Q: The target is a GIY-YIG nuclease family protein from Flavobacteriaceae: EHLTVNQRVLGSSPRGGAKSHTSFSVAFLLSSMMHFVYIIYSQKVDQYYIGETEDIENRLLKHNTGFFKNSFTAKTNDWKLFFSISCYNRTQAQKIEKHIKKMKSRKYIQNLKKHPNISKKLLLKY

The starting binder is a nanobody, numbered sequentially along its chain: DVQLQASGGGSVQAGGSLRLSCVASQNISDFNMMGWYRQVPGSQRERVALIDRFIIRYAGSVEGRFTISRDNAKNSIYLQMNNLKPEDSAVYYCRAFKESMYWGQGTQVTVSS

Modelled complex:
């Protein structure tokens, strides 16, 4: 769930979509412009996990409470944010997420945090 | 734990300017992201501006009027608010993401007609 979004709104839509337009317009605009690739780390299992989301806080809570029961991350409850990349849209976030996963490299993940130019190049490429 | 201290709020007439400051208790160069949020009574907090190592993002309603910046030497971020409007009145909160999320205490901004 997105903390900054009260509900999806456009009052003229079918019943499932209508809400107040003015307050939701600001929240929806910011939320729709804010998409993230995130990398979390667990000391218990010494593993990284890469994902994308509109809401890192909500997603981290879900990982740590076992919400994703069939996920690798359900093995433990000590996930912490290691690194994140703010993306312009979901498509960019998905492409960068896929790239990072394809590298299959803990060193690459650590270098993302140490070297800002790596993420900057990814944002320019995708 | 990271502590965040927001300051710089106050009362100003429409069209005026204010600059908010947020000082962190730790070196902010290690932070994943920082930002400013605001809340009007009876509403949820909304994102106003975000800054990370690579990009800055603003809510559409403040773009062109507000500027977020970072000073790693002072462990601070700022929000320069120009051409303030009554609808900008709110409690403004600083937020930081390191390995967890941290909120600062709010600072009140009141813009009168």
């Amino acid at each position: 769930e997105h903390l900054t979004v009260n509900q999806r709104v456009l009052g003229s839509s079918p019943r499932g979509g209508a809400k107040s337009h003015t307050s939701f317009s600001v929240a929806f605009l910011l939320s729709s412009m804010m998409h993230f690739v995130y990398i979390i780390y667990s000391q218990k299992v010494d593993q990284y996990y890469i994902g994308e989301t509109e809401d890192i806080e909500n997603r981290l809570l879900k990982h740590n409470t076992g919400f994703f029961k069939n996920s690798f991350t359900a093995k433990t409850n000590d996930w912490k944010l290691f690194f994140s990349i703010s993306c312009y849209n979901r498509t960019q976030a998905q492409k960068i997420e896929k790239h990072i996963k394809k590298m299959k490299s803990r060193k690459y993940i650590q270098n993302l945090k140490k070297h800002p130019n790596i993420s900057k190049k990814l944002l320019l490429k995708y | 734990d990271v502590q965040l201290q927001a300051s710089g709020g106050g009362s100003v007439q429409a069209g005026g300017s204010l600059r908010l400051s947020c000082v962190a208790s730790q070196n902010i160069s290690d932070f994943n992201m920082m930002g400013w949020y605001r809340q009007v009574p009876g509403s949820q907090r909304e994102r106003v501006a975000l800054i990370d190592r690579f990009i800055i993002r603003y809510a559409g309603s403040v773009e062109g009027r507000f500027t977020i910046s970072r000073d790693n030497a002072k462990n601070s971020i700022y929000l320069q608010m120009n051409n303030l409007k009554p609808e900008d009145s709110a409690v403004y909160y600083c937020r930081a993401f390191k390995e967890s999320m941290y909120w600062g205490q709010g600072t009140q901004v009141t813009v009168s007609s």

Where do they meet?

A: The site spans the target's strand residues M34, F36 and K80 to S86, neighbouring loop residues such as C87 and Y88, and two helical patches, one around E57 and one from P116 to L123. All structures and binding changes here are a model's predictions, not observations.

Q: What does R95Y do in the binder's CDR3?

A: The candidate is level with the start by the score. A salt bridge to target E57 becomes a hydrogen bond, and binder Y37 adds another as the pose shifts, perhaps compensating. The start remains the incumbent, the best design so far.

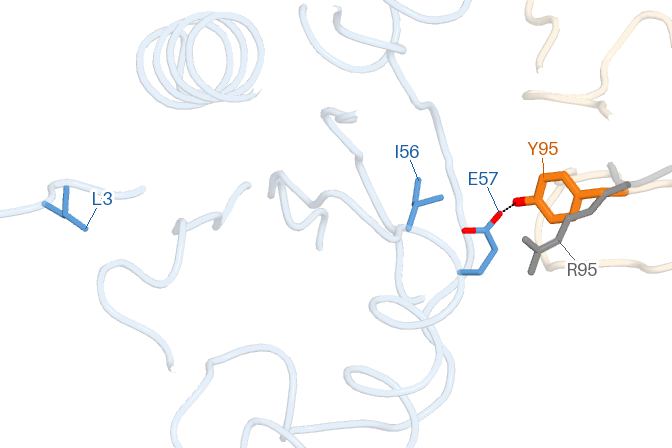
R95Y near target I56 and E57, with the old side chain gray, the new one orange and target residues blue. Only one of the repeated predictions is pictured each time, with dashes for its possible hydrogen bonds; the description keeps to bonds found in a majority of the models.

Q: How does F54R/Y58R in CDR2 fare?

A: It is a poorer predicted binder. Binder F54 lies against target P116 and L123, while Y58 only grazes target M33. Charge may suit that nonpolar patch badly, but the candidate has no reliable pose to check.

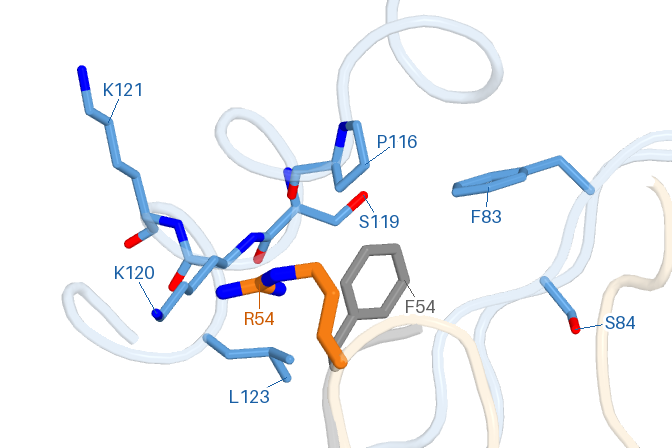
F54R, overlaid on the earlier pose, near target F83, P116 and L123.

Q: And R57V/R95N/M101Y, across CDR2 and CDR3?

A: This is predicted to impair binding. In the incumbent, R57 hydrogen-bonds to the target backbone at M33 and C87, and R95 and M101 meet target E57. Valine cannot make those side-chain bonds, nor asparagine a salt bridge, though the new placement is too uncertain to assign blame.

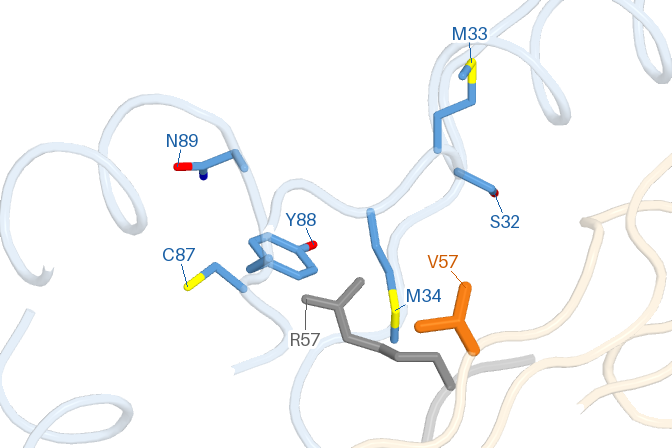
R57V near target M33, M34, C87 and Y88.

Q: What about D52G/A59V/R95H, in the same loops?

A: It is inferior by the score, with no dependable pose. Glycine removes the side chain that hydrogen-bonds to target S86, and the mostly neutral histidine is an unlikely stand-in for arginine at target E57. Binder A59 has no steady contact to lose.

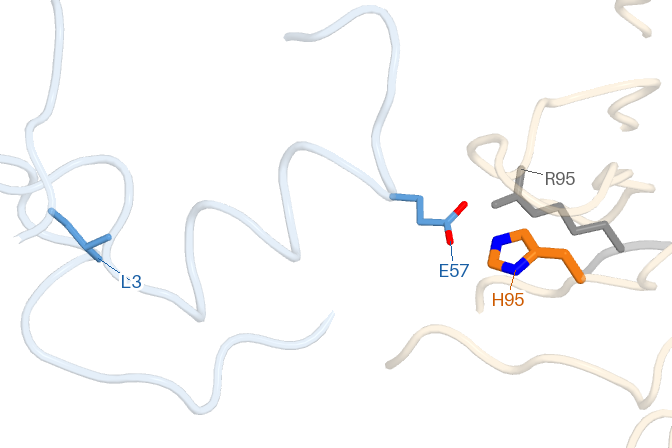
R95H near target L3 and E57.

Q: What comes of R53N in CDR2 with M101F in CDR3?

A: The pair is predicted to improve binding greatly and becomes the incumbent. Binder M101 touches only target E57, whereas F101 reaches I56 and L60 too, plausibly burying more nonpolar surface. N53 gives up the arginine's packing against target F83 and P116. In the shifted pose, binder F54 gains target I85, while binder F97 loses its packing. Neither substitution is tested alone.

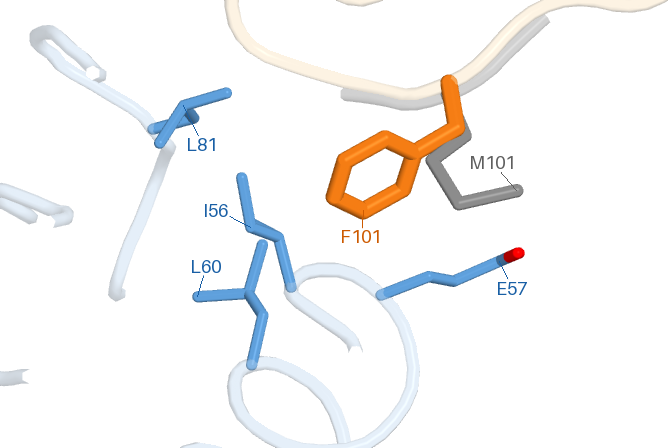
M101F near target I56, E57, L60 and L81.

Q: How about M33F in CDR1 with D52L in CDR2?

A: Predicted binding is much poorer, and the pose is unresolved. Binder M33 rests on target F36, where a rigid ring may fit badly, and leucine cannot keep D52's hydrogen bonds to target S86.

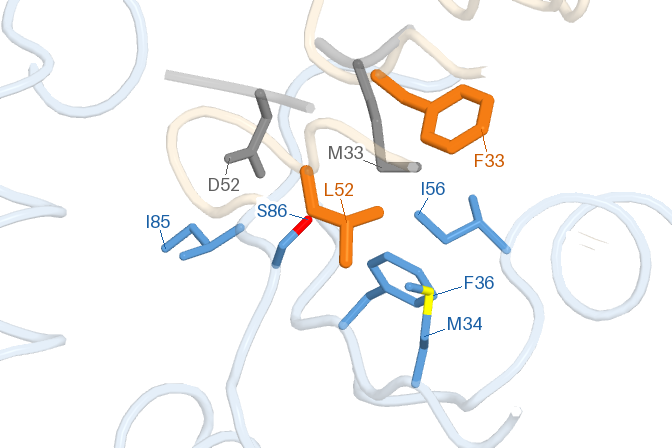
D52L and M33F, overlaid on the earlier pose, near target F36 and S86.

Q: And N32T/F54W/F101D, one in each CDR?

A: This candidate is far inferior by the score. It alters N32, which bonds to the target's S84 backbone, enlarges the well-packed F54, and puts a negative charge where F101 meets target E57. Repulsion is plausible, but no trustworthy pose confirms it.

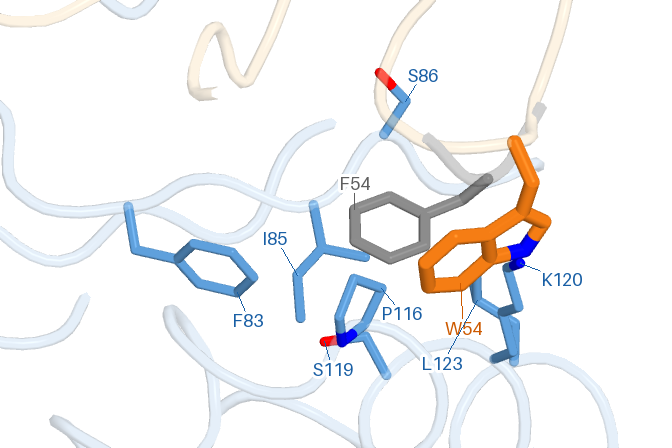
F54W, overlaid on the earlier pose, near target F83, I85, P116 and L123.

Q: What does M33Q do alone?

A: It is predicted to impair binding severely. A polar amide replaces the methionine lying against target F36, and no clear pose emerges. That contact may matter in this incumbent.

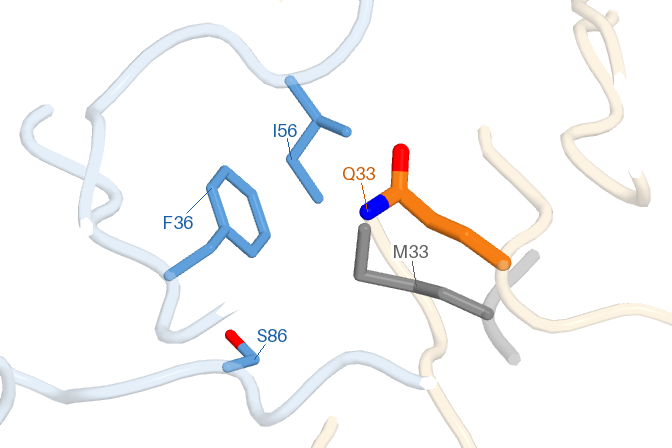
M33Q near target F36, I56 and S86.

Q: What about I55V/R57E/Y58M, all in CDR2?

A: It is a much poorer predicted binder, without a settled pose. Valine trims I55, which lies along target S86 to Y88, and Y58 has only glancing contacts. Glutamate cannot donate R57's hydrogen bond to the target's C87 backbone, making it a suspect.

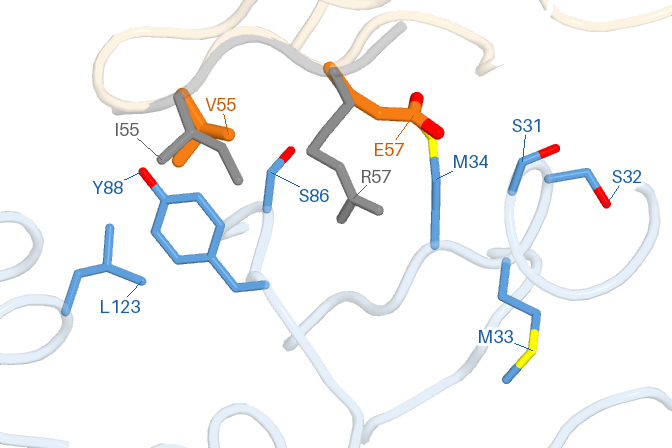
R57E and I55V, overlaid on the earlier pose, near target M34, S86 and Y88.

Q: And F97A in CDR3?

A: It is superior by the score and becomes the incumbent. Both ring and methyl merely brush target L81. Binder F101 now packs against L81 while leaving L60, so removing the ring may give it room. Framework R47 also gains target F36.

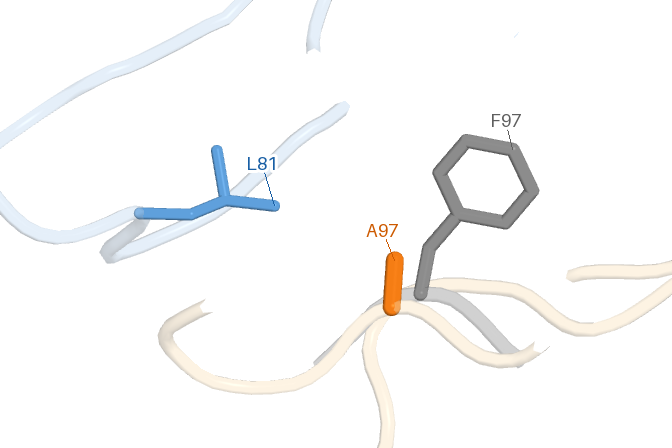
F97A near target L81.

Q: How does I55F fare?

A: It is predicted to impair binding. The ring keeps target S86 but loses C87 and Y88. The pose moves, and binder D52 and R57 lose their bonds to the target backbone, suggesting that bulk here displaces CDR2.

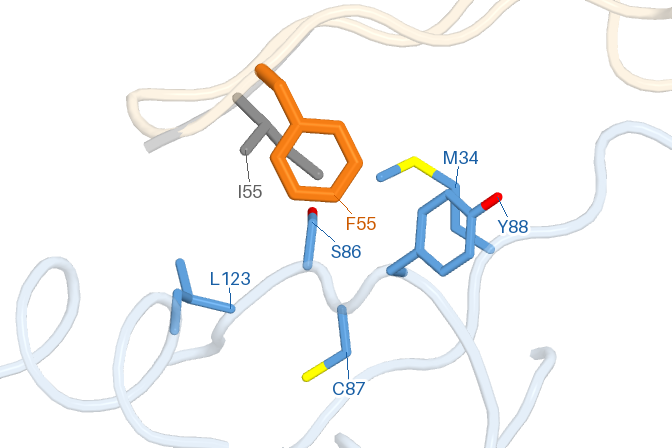
I55F near target S86, C87 and Y88.

Q: What of N32T/F54V/Y58L?

A: The candidate is a poorer predicted binder. T32 keeps target F83 but loses L81 and the S84 hydrogen bond. V54 reaches only target K120 and L123, letting go of F83, I85, P116 and S119. Either loss could matter, while L58 forfeits just a faint contact.

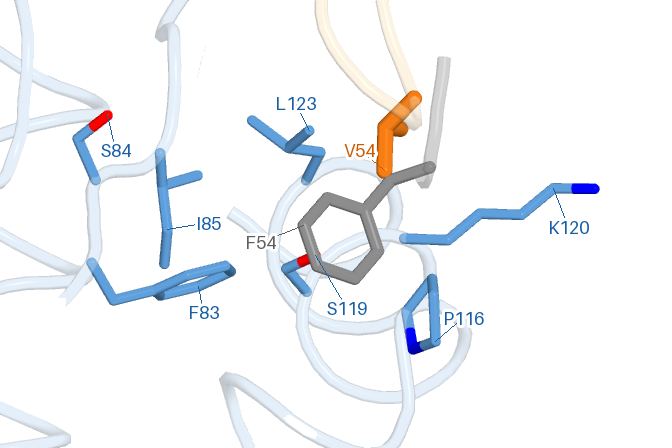
F54V near target F83, I85, K120 and L123.

Q: And F54L/F101L?

A: It is greatly inferior by the score. L54 loses target F83, I85 and P116, and L101 loses target L81. Binder D52 also drops a backbone bond as the pose shifts. Leucine is hydrophobic too, so the rings' size and shape probably count in at least one place.

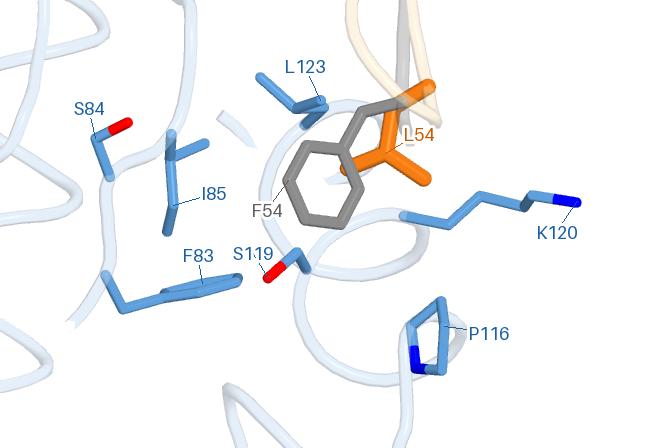
F54L near target F83, I85, P116 and L123.

Q: What does I55T do?

A: Predicted binding is essentially unchanged, and the incumbent stays. Threonine only skims target S86, so isoleucine's packing along S86 to Y88 seems dispensable.

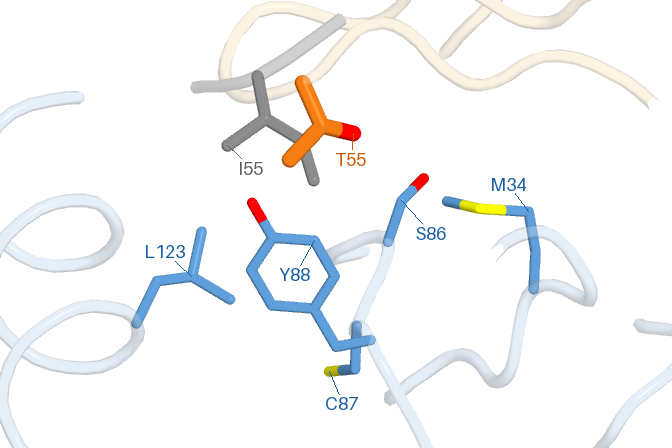
I55T near target S86, C87 and Y88.

Q: How about N53R/F54G?

A: This is a far poorer predicted binder. The restored arginine meets target F83 and bonds to the S84 backbone, but glycine keeps none of F54's contacts, and binder I55 slips off target S86 and Y88. The missing ring is the likelier cause.

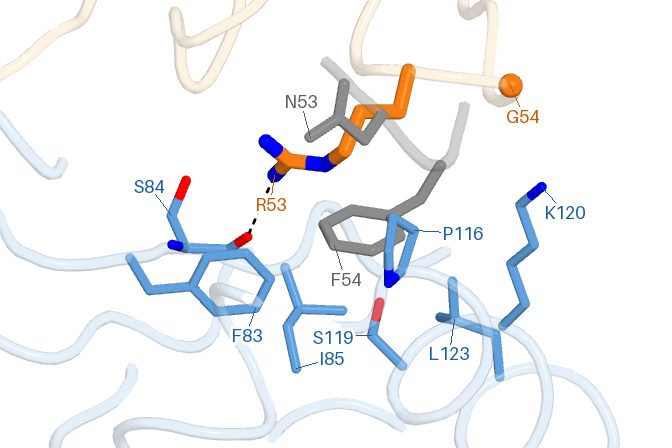
F54G and N53R near target F83, S84, P116 and L123.

Q: And S29L/M33Q in CDR1 with I55G in CDR2?

A: The combination is predicted to improve binding and becomes the incumbent. Position 29 has no steady contact before or after, while Q33 and G55 only graze target F36 and S86, respectively. As the pose shifts, binder F54 regains target K120, F101 regains target L60, and framework W103 bonds to target E57. Smaller contacts may give way to a better overall fit, but no substitution can take the credit, and the contacts don't explain why M33Q is tolerated here after its earlier predicted penalty.

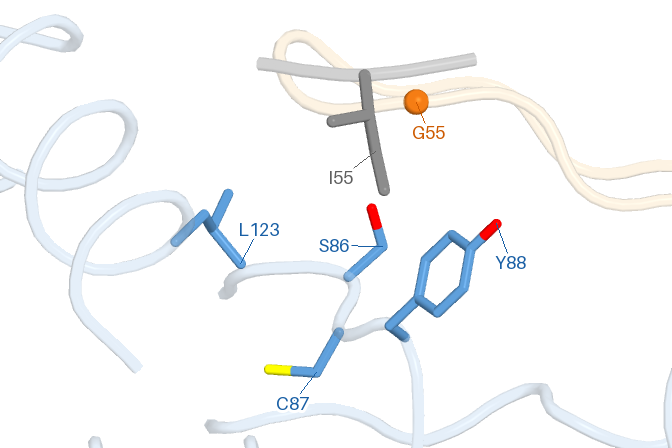
I55G near target S86, C87 and Y88.

Q: Which design is best overall?

A: The one carrying S29L/M33Q/R53N/I55G/F97A/M101F, a far better predicted binder than the start, with a confidently modelled interface: DVQLQASGGGSVQAGGSLRLSCVASQNILDFNQMGWYRQVPGSQRERVALIDNFGIRYAGSVEGRFTISRDNAKNSIYLQMNNLKPEDSAVYYCRAAKESFYWGQGTQVTVSS

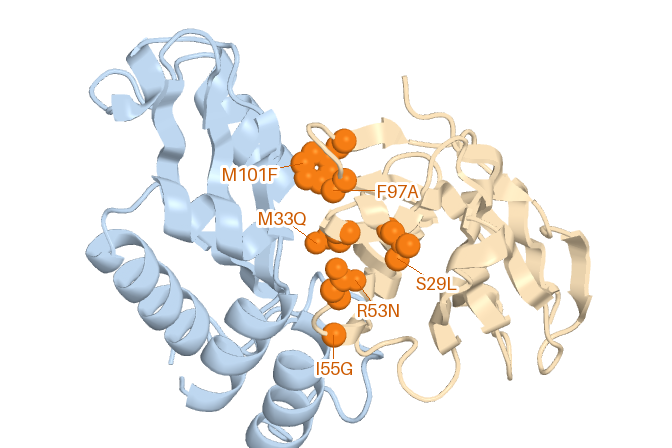
The final complex, with the target pale blue, the binder pale orange and side chains that differ from the start as orange spheres.

Q: What does this target want from a binder?

A: The predictions favor two phenylalanines: binder F54 against target F83, I85 and the P116 to L123 helix, and binder F101 against target I56, L60 and L81. Around them, they favor keeping N32, D52 and R57, which hydrogen-bond to target S84, S86 and C87, and a polar partner for target E57, with arginine or tyrosine serving at binder 95. Binder L50 covers target M34 and F36, and E99 pairs with the target's L81 backbone, though neither is varied.

Small residues suit binder 55 and 97, and position 33 seems to depend on its surroundings. The predictions argue against a ring at 55 and, on evidence from combined substitutions only, against shrinking or charging either phenylalanine or stripping the hydrogen-bonding side chains from 52 and 57.